# What a Streptomyces thioesterase family protein asks of a nanobody

The target is a thioesterase family protein from unclassified Streptomyces; the sequence shown may be one domain of it.

Target sequence: MTRLPLFHSTVRPEWIDYNGHMSEAFYVLVFGHATDALMIEAGLDSGYRESTGCSLYTVESHIRFLQDVPDAAHLTIRTRVLGAAARKARFVHEMYVVSEPESEPTPDAAPVATTELLTVHVNQQAGRAAEFPATVRHRFTELTEPAPDWAGRSIADVP

Starting nanobody, with both chains numbered sequentially as shown: DVQLVESGGGLVQAGGSLRLSCAASGFTFSNSFDYWGRQAPGKGREWVSGIWSRTGATAYASSVKGRFTISRDNAKNTLYLQMNNLKPEDTALYYCVKIPLGGTTVSGTASGYDYWGQGTQVTVSS

Every structure and every change in binding described here was computed, not measured.

## The middle of CDR3

Problem: Does the G102N/T109E variant outperform the starting design, our first incumbent, in predicted binding? G102 makes backbone hydrogen bonds to the target's D36 and R49, while T109 has no steady contact with the target.

Solution: Yes, it is predicted to outperform, and it becomes the incumbent. N102 keeps the backbone bond to D36 and now rests against the target's M39. E109 only grazes I40, and the binder's W47 gains a hydrogen bond to S23. Asparagine probably helps by offering a side chain where glycine has none, but the two mutations came together.

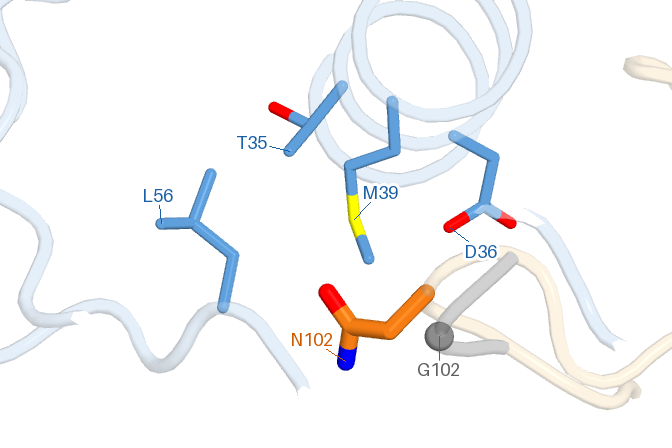
G102N in close-up, with the old side chain in gray, the new one in orange and target residues T35, D36, M39 and L56 in blue. These views use one predicted model apiece and draw its polar contacts as dashes; the text follows the consensus of the predictions, so the two can differ.

## CDR1 and CDR2

Problem: Is the S30I/W52F variant predicted to bind the target weaker than the incumbent, or stronger? S30 lightly touches the target's R49 and Q124, and W52 sits against its V28.

Solution: Stronger, according to the prediction, so this design takes over as incumbent. F52 still covers V28, and I30 makes light contact with Y57 and Q124. Nearby, F33 reaches A25, the R54 side chain bonds to the backbone of T58, and P100 forms a backbone hydrogen bond to H33. Phenylalanine is smaller than tryptophan but still aromatic, which may let the surface settle closer; the share owed to S30I is unknown.

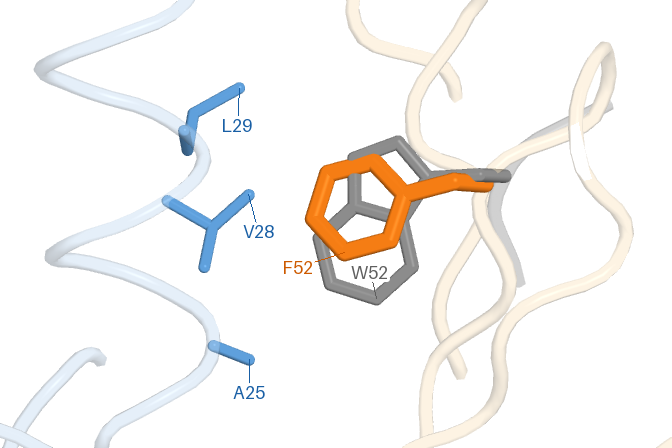
W52F beside target residues A25, V28 and L29.

## CDR3 against the L29 and D36 helices

Problem: Does I30S/I99V reduce how well the binder is predicted to hold the target? I30 has light contact with the target's Y57 and Q124, while I99 nestles against L29.

Solution: Yes, the predicted hold is greatly reduced, and the incumbent stays. V99 still meets L29, but the R54 bond to T58 and the P100 bond to H33 disappear. S30 touches only Q124, and S63 picks up contact with Y18. Valine is slightly smaller than isoleucine and may fill the space less well, though the contacts only partly explain so large a drop.

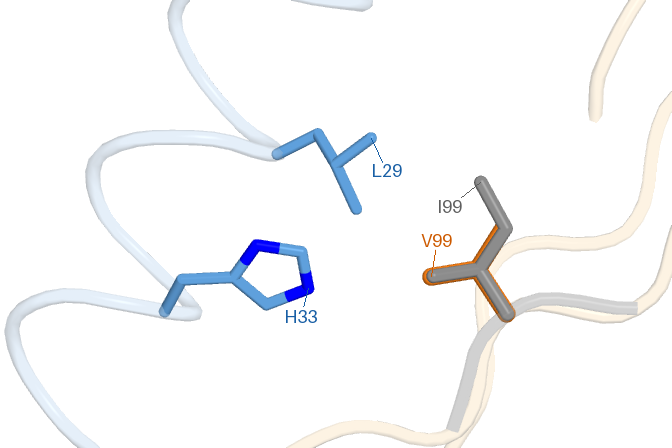
I99V beside target residues L29 and H33.

Problem: Can the T105I/D114A variant outperform the incumbent in predicted binding? Neither T105 nor D114 has a steady contact with the target.

Solution: Yes, it is predicted to do better, and it is the new incumbent. I105 now lies against the target's I40, a plausible gain since both side chains are hydrophobic. A114 still touches nothing on the target, so the contacts don't show what, if anything, it adds.

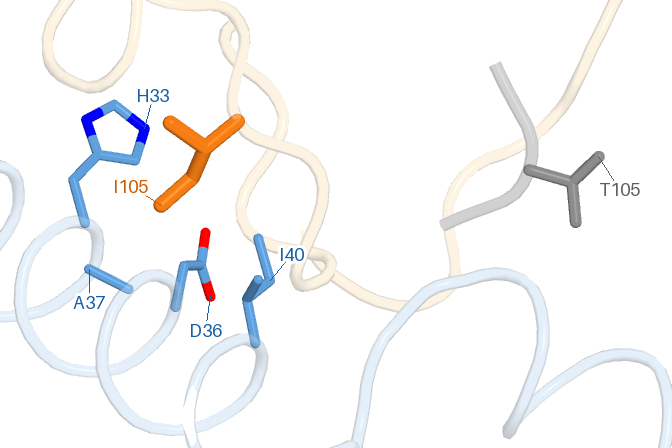
T105I near target residues H33, D36, A37 and I40, with the old binder laid onto the new pose.

Problem: Is the predicted binding of the I99G/P100E variant weaker than the incumbent's, or stronger? I99 is set against the target's L29, and P100 makes a backbone hydrogen bond to H33.

Solution: Far weaker, by prediction; the incumbent stands. The model can no longer place this binder reliably, so there are no new contacts to interpret. Glycine removes the whole side chain that met L29, a likely cost, but P100E may be harmful too.

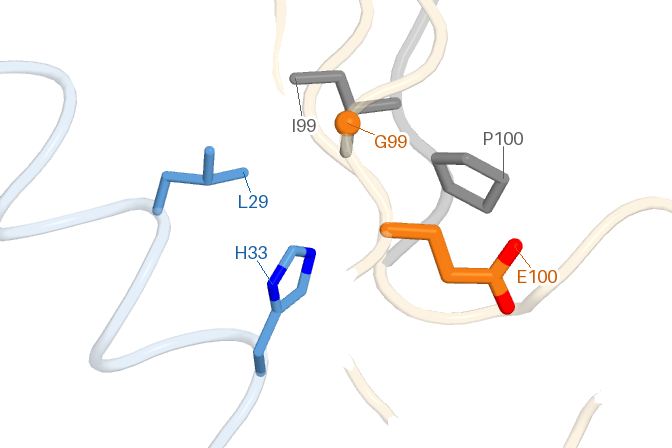
I99G and P100E beside target residues L29 and H33.

Problem: Does I99V/G103T loosen the predicted hold on the target? I99 covers the target's L29, and G103 makes a backbone hydrogen bond to D36.

Solution: Yes, the hold is predicted to loosen severely, leaving the incumbent in place. V99 keeps its contact with L29, but T103 merely brushes D36 and I40, without the hydrogen bond. W47 also loses A25, and R54 loses Y57. Threonine's extra bulk may not suit this close spot, although I99V could share the blame.

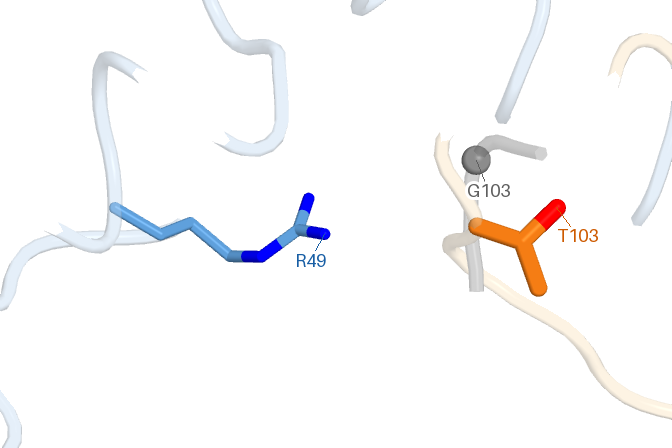
G103T near target residue R49, with the old binder laid onto the new pose.

Problem: Does the I30S/N102E variant outperform the incumbent in predicted binding? I30 now rests on the target's Q124, and N102 makes backbone hydrogen bonds to D36 and R49.

Solution: Yes, it is predicted to outperform, and it becomes the incumbent. E102 forms a salt bridge with R49, keeps a backbone bond to it, and adds a hydrogen bond to S55. S30 touches Q124 only lightly, and contacts from Y35 to F26, W47 to A25 and R54 to T58 are lost. The likely gain is glutamate's negative charge meeting the positive R49, though I30S changed alongside it.

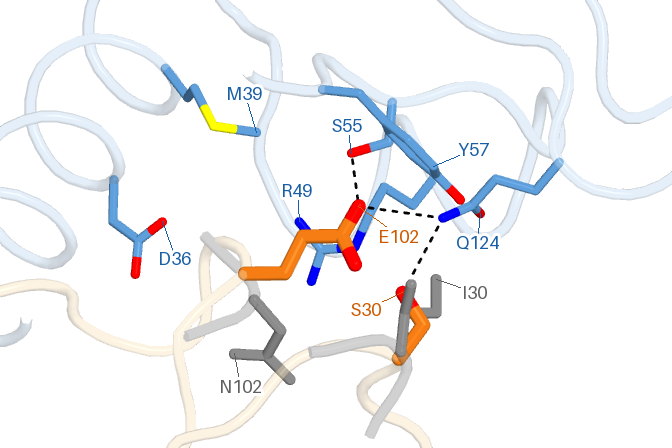
N102E and I30S among target residues D36, M39, R49, S55, Y57 and Q124.

Problem: Would S30N/I105H make predicted binding weaker than the incumbent's, or stronger? S30 lightly touches the target's Q124, and I105 leans on H33.

Solution: Probably neither; the two are predicted to be roughly equal, and the incumbent is kept. N30 gains a hydrogen bond to Q124. H105 meets F7, H33 and D36 and adds a backbone bond to D36, as does T104. The contacts don't explain why these additions bring no predicted benefit.

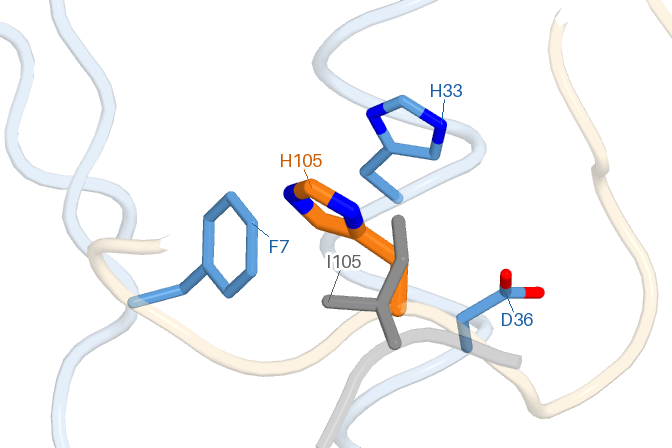
I105H beside target residues F7, H33 and D36.

## R54 and its surroundings

Problem: Does F52L/R54G reduce how well the binder is expected to hold on? F52 covers the target's A25 and V28, and R54 lies against Y57.

Solution: Yes, the expected hold falls sharply, and the incumbent remains. The model finds no dependable placement. Glycine leaves no side chain to cover Y57, and leucine lacks an aromatic ring; either loss could matter.

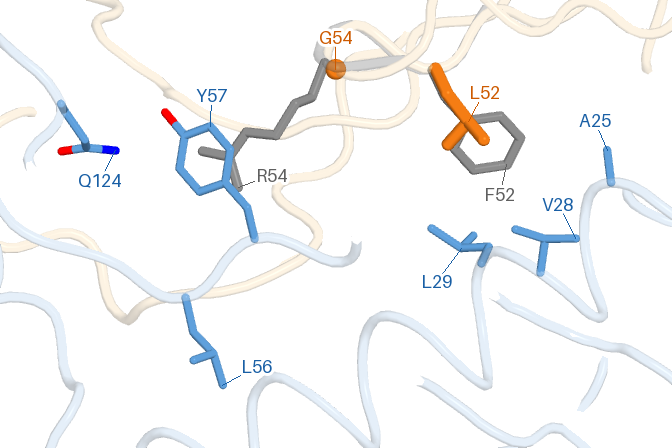
F52L and R54G near target residues A25, V28, L29, L56, Y57 and Q124, with the variant laid onto the earlier design's pose.

Problem: Does the R54K/G108A variant outperform the incumbent in predicted binding? R54 lies along the target's Y57, while G108 shares a backbone-to-backbone hydrogen bond with H8.

Solution: No, it is predicted to underperform by a wide margin, so the incumbent holds. K54 has only slight contact with Y57, and A108 loses the bond to H8, even as W47 regains A25. Keeping the positive charge at 54 evidently isn't enough to rescue this pair, and alanine's added methyl may crowd the backbone at 108.

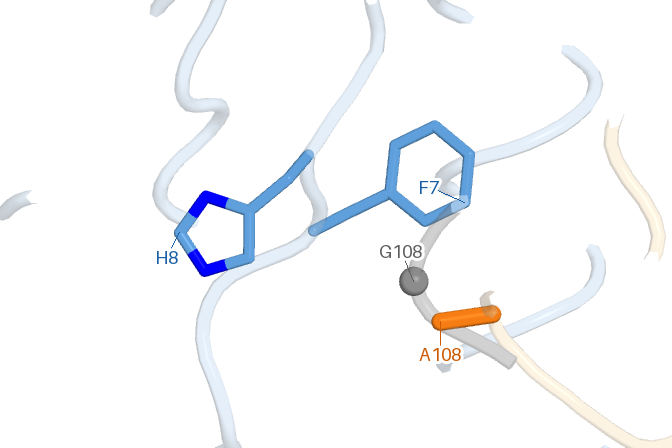
G108A beside target residues F7 and H8.

Problem: Is the R54P/T104I variant predicted to bind weaker than the incumbent, or stronger? R54 covers the target's Y57, and T104 slightly touches R49.

Solution: Much weaker, by prediction, and the incumbent is unchanged. Its placement on the target is too uncertain to read contacts from. Proline is short and rigid, so it probably cannot replace arginine's long reach; the effect of T104I cannot be separated.

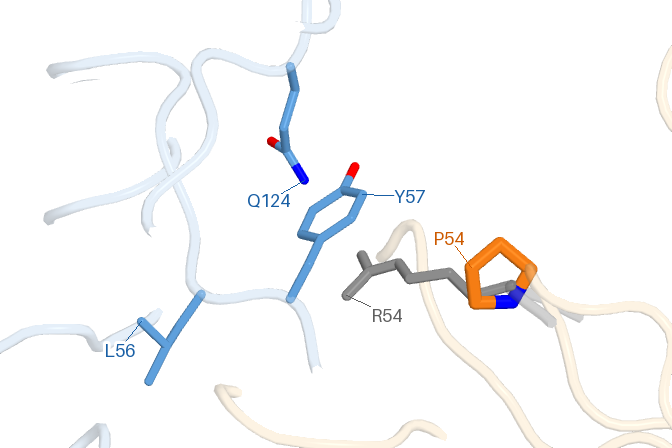
R54P near target residues L56, Y57 and Q124, with the variant laid onto the earlier design's pose.

## The CDR1 aromatics

Problem: Does F33S/Y35N weaken the binder's predicted grip? F33 presses on the target's F26 and L29, and Y35 lightly meets E14 and F26.

Solution: Yes, the grip is predicted to weaken drastically, and the incumbent stays. The model offers no trustworthy pose. Two small polar side chains replace two aromatic ones, probably a poor match for hydrophobic F26 and L29.

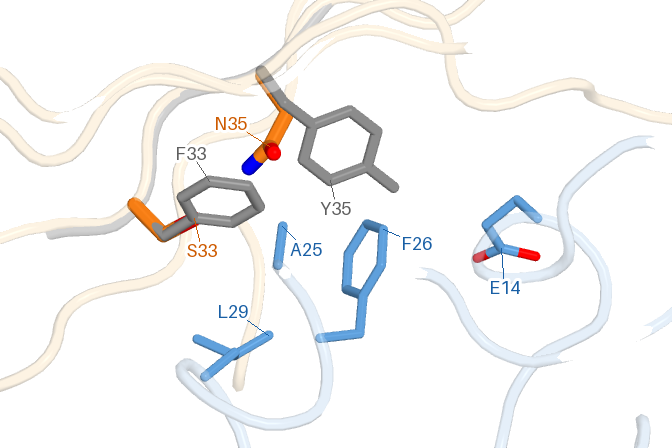
F33S and Y35N near target residues E14, A25, F26 and L29, with the variant laid onto the earlier design's pose.

Problem: Could the Y35R/I99M variant outperform the incumbent in predicted binding? Y35 has light contact with the target's E14 and F26, and I99 sits on L29.

Solution: No, it is predicted to fall far short, and the incumbent is retained. Again the binder cannot be placed with confidence. Methionine is hydrophobic like isoleucine but more flexible, so shape may matter at 99; arginine's charge beside F26 is an equally possible cause.

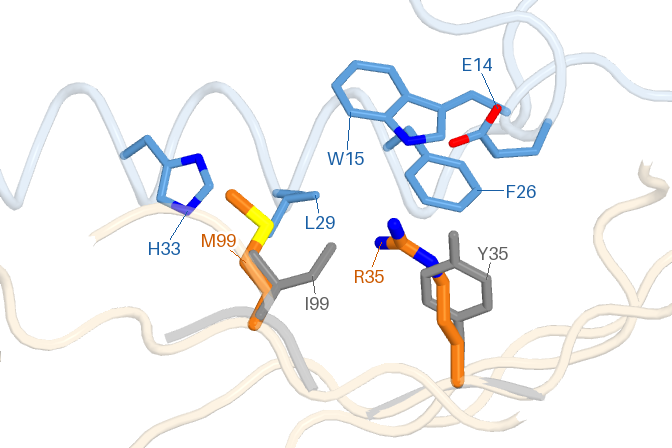
Y35R and I99M near target residues E14, W15, F26, L29 and H33, with the variant laid onto the earlier design's pose.

## CDR2 and position 102

Problem: Is the F52E/R54F variant expected to bind weaker than the incumbent, or stronger? F52 covers the target's A25 and V28, and R54 rests on Y57.

Solution: Far weaker, the prediction says, so the incumbent stands. No reliable pose emerges. Glutamate places a charge where phenylalanine met the hydrophobic A25 and V28, a probable penalty, though R54F is also involved.

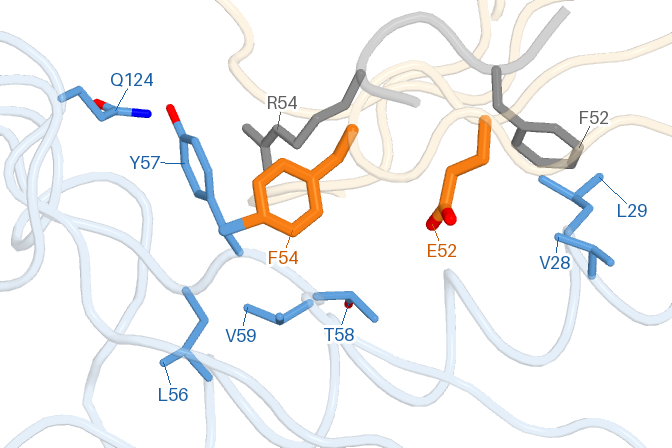
F52E and R54F among target residues V28, L29, L56, Y57, T58, V59 and Q124.

Problem: Does E102G/S111E reduce the predicted hold on the target? E102 has its salt bridge and backbone bond to the target's R49 plus a hydrogen bond to S55, and S111 sits against R12.

Solution: Yes, the hold is predicted to be reduced, and the incumbent stays. G102 has backbone bonds to D36 and R49 but loses the salt bridge, the likeliest cost. E111 scarcely meets R12 despite its opposite charge. Y35 regains F26 and L101 gains H33, without making up the difference.

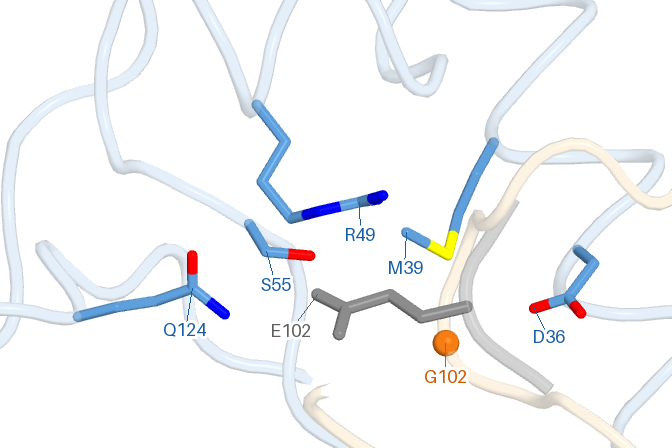
E102G among target residues D36, M39, R49, S55 and Q124.

Problem: Does the F52W/E102M variant outperform the incumbent in predicted binding? F52 covers the target's A25 and V28, and E102 pairs with R49 and S55.

Solution: No, it is predicted to underperform badly, and the incumbent is kept. The model cannot settle on a pose. Methionine has no charge to pair with R49, which may account for much of the loss, but the bulkier W52 may contribute.

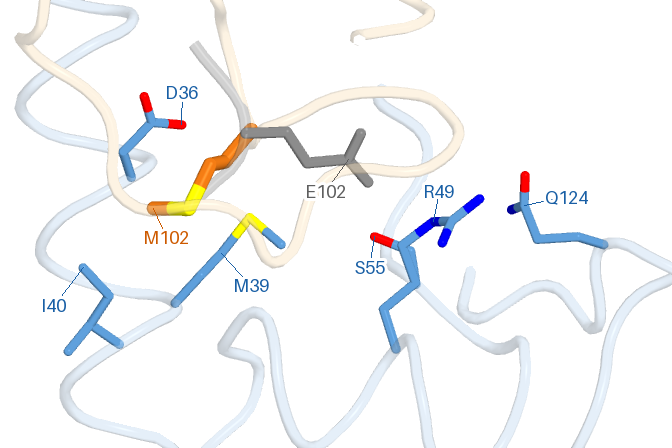
E102M among target residues D36, M39, I40, R49, S55 and Q124.

## The final interface

The best design overall is the one that gained I30S/N102E. Relative to the start it carries W52F, G102E, T105I, T109E and D114A, and its predicted binding is far stronger.

Final nanobody: DVQLVESGGGLVQAGGSLRLSCAASGFTFSNSFDYWGRQAPGKGREWVSGIFSRTGATAYASSVKGRFTISRDNAKNTLYLQMNNLKPEDTALYYCVKIPLEGTIVSGEASGYAYWGQGTQVTVSS

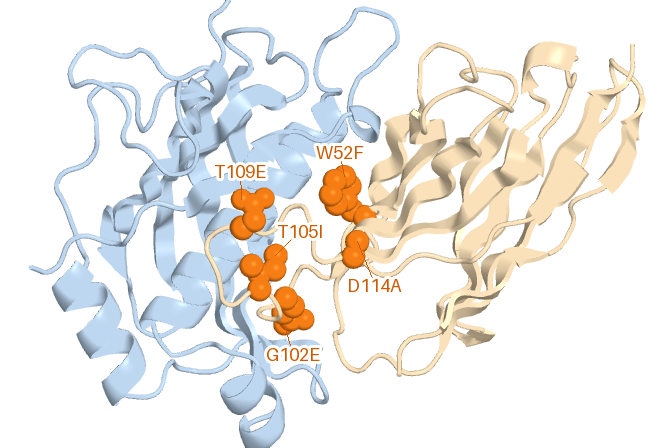
The whole final complex, with the target in pale blue, the binder in pale orange and the side chains that differ from the start as orange spheres.

## What this target wants from a binder

The predictions favor a hydrophobic binder surface over the target's A25, F26, V28 and L29. F33 and F52 supply aromatic rings there, and I99 covers L29. Valine, glycine and methionine at 99 all came with large predicted losses, as did leucine, glutamate and tryptophan at 52, though always alongside another mutation.

Position 54 favors arginine against Y57: glycine, lysine, proline and phenylalanine all appeared in designs predicted to be much weaker, again never alone. Position 102 favors a negative side chain facing R49, with glycine and methionine both appearing in variants predicted to be weaker. At 105, isoleucine or histidine seems acceptable beside H33.

Glycines at 103 and 108 are probably best left as they are, since their backbones bond to D36 and H8. Y35 also seems worth keeping, although both of its replacements came with changes at other important positions. Position 30 looks forgiving: serine and asparagine gave similar predictions in their paired test.

What to avoid, then, is charge or small polar groups against the hydrophobic patch, replacements for R54, and added bulk at the two glycines. The binder's R45 also lies near the target's R12, a like-charge pairing that no trial tested.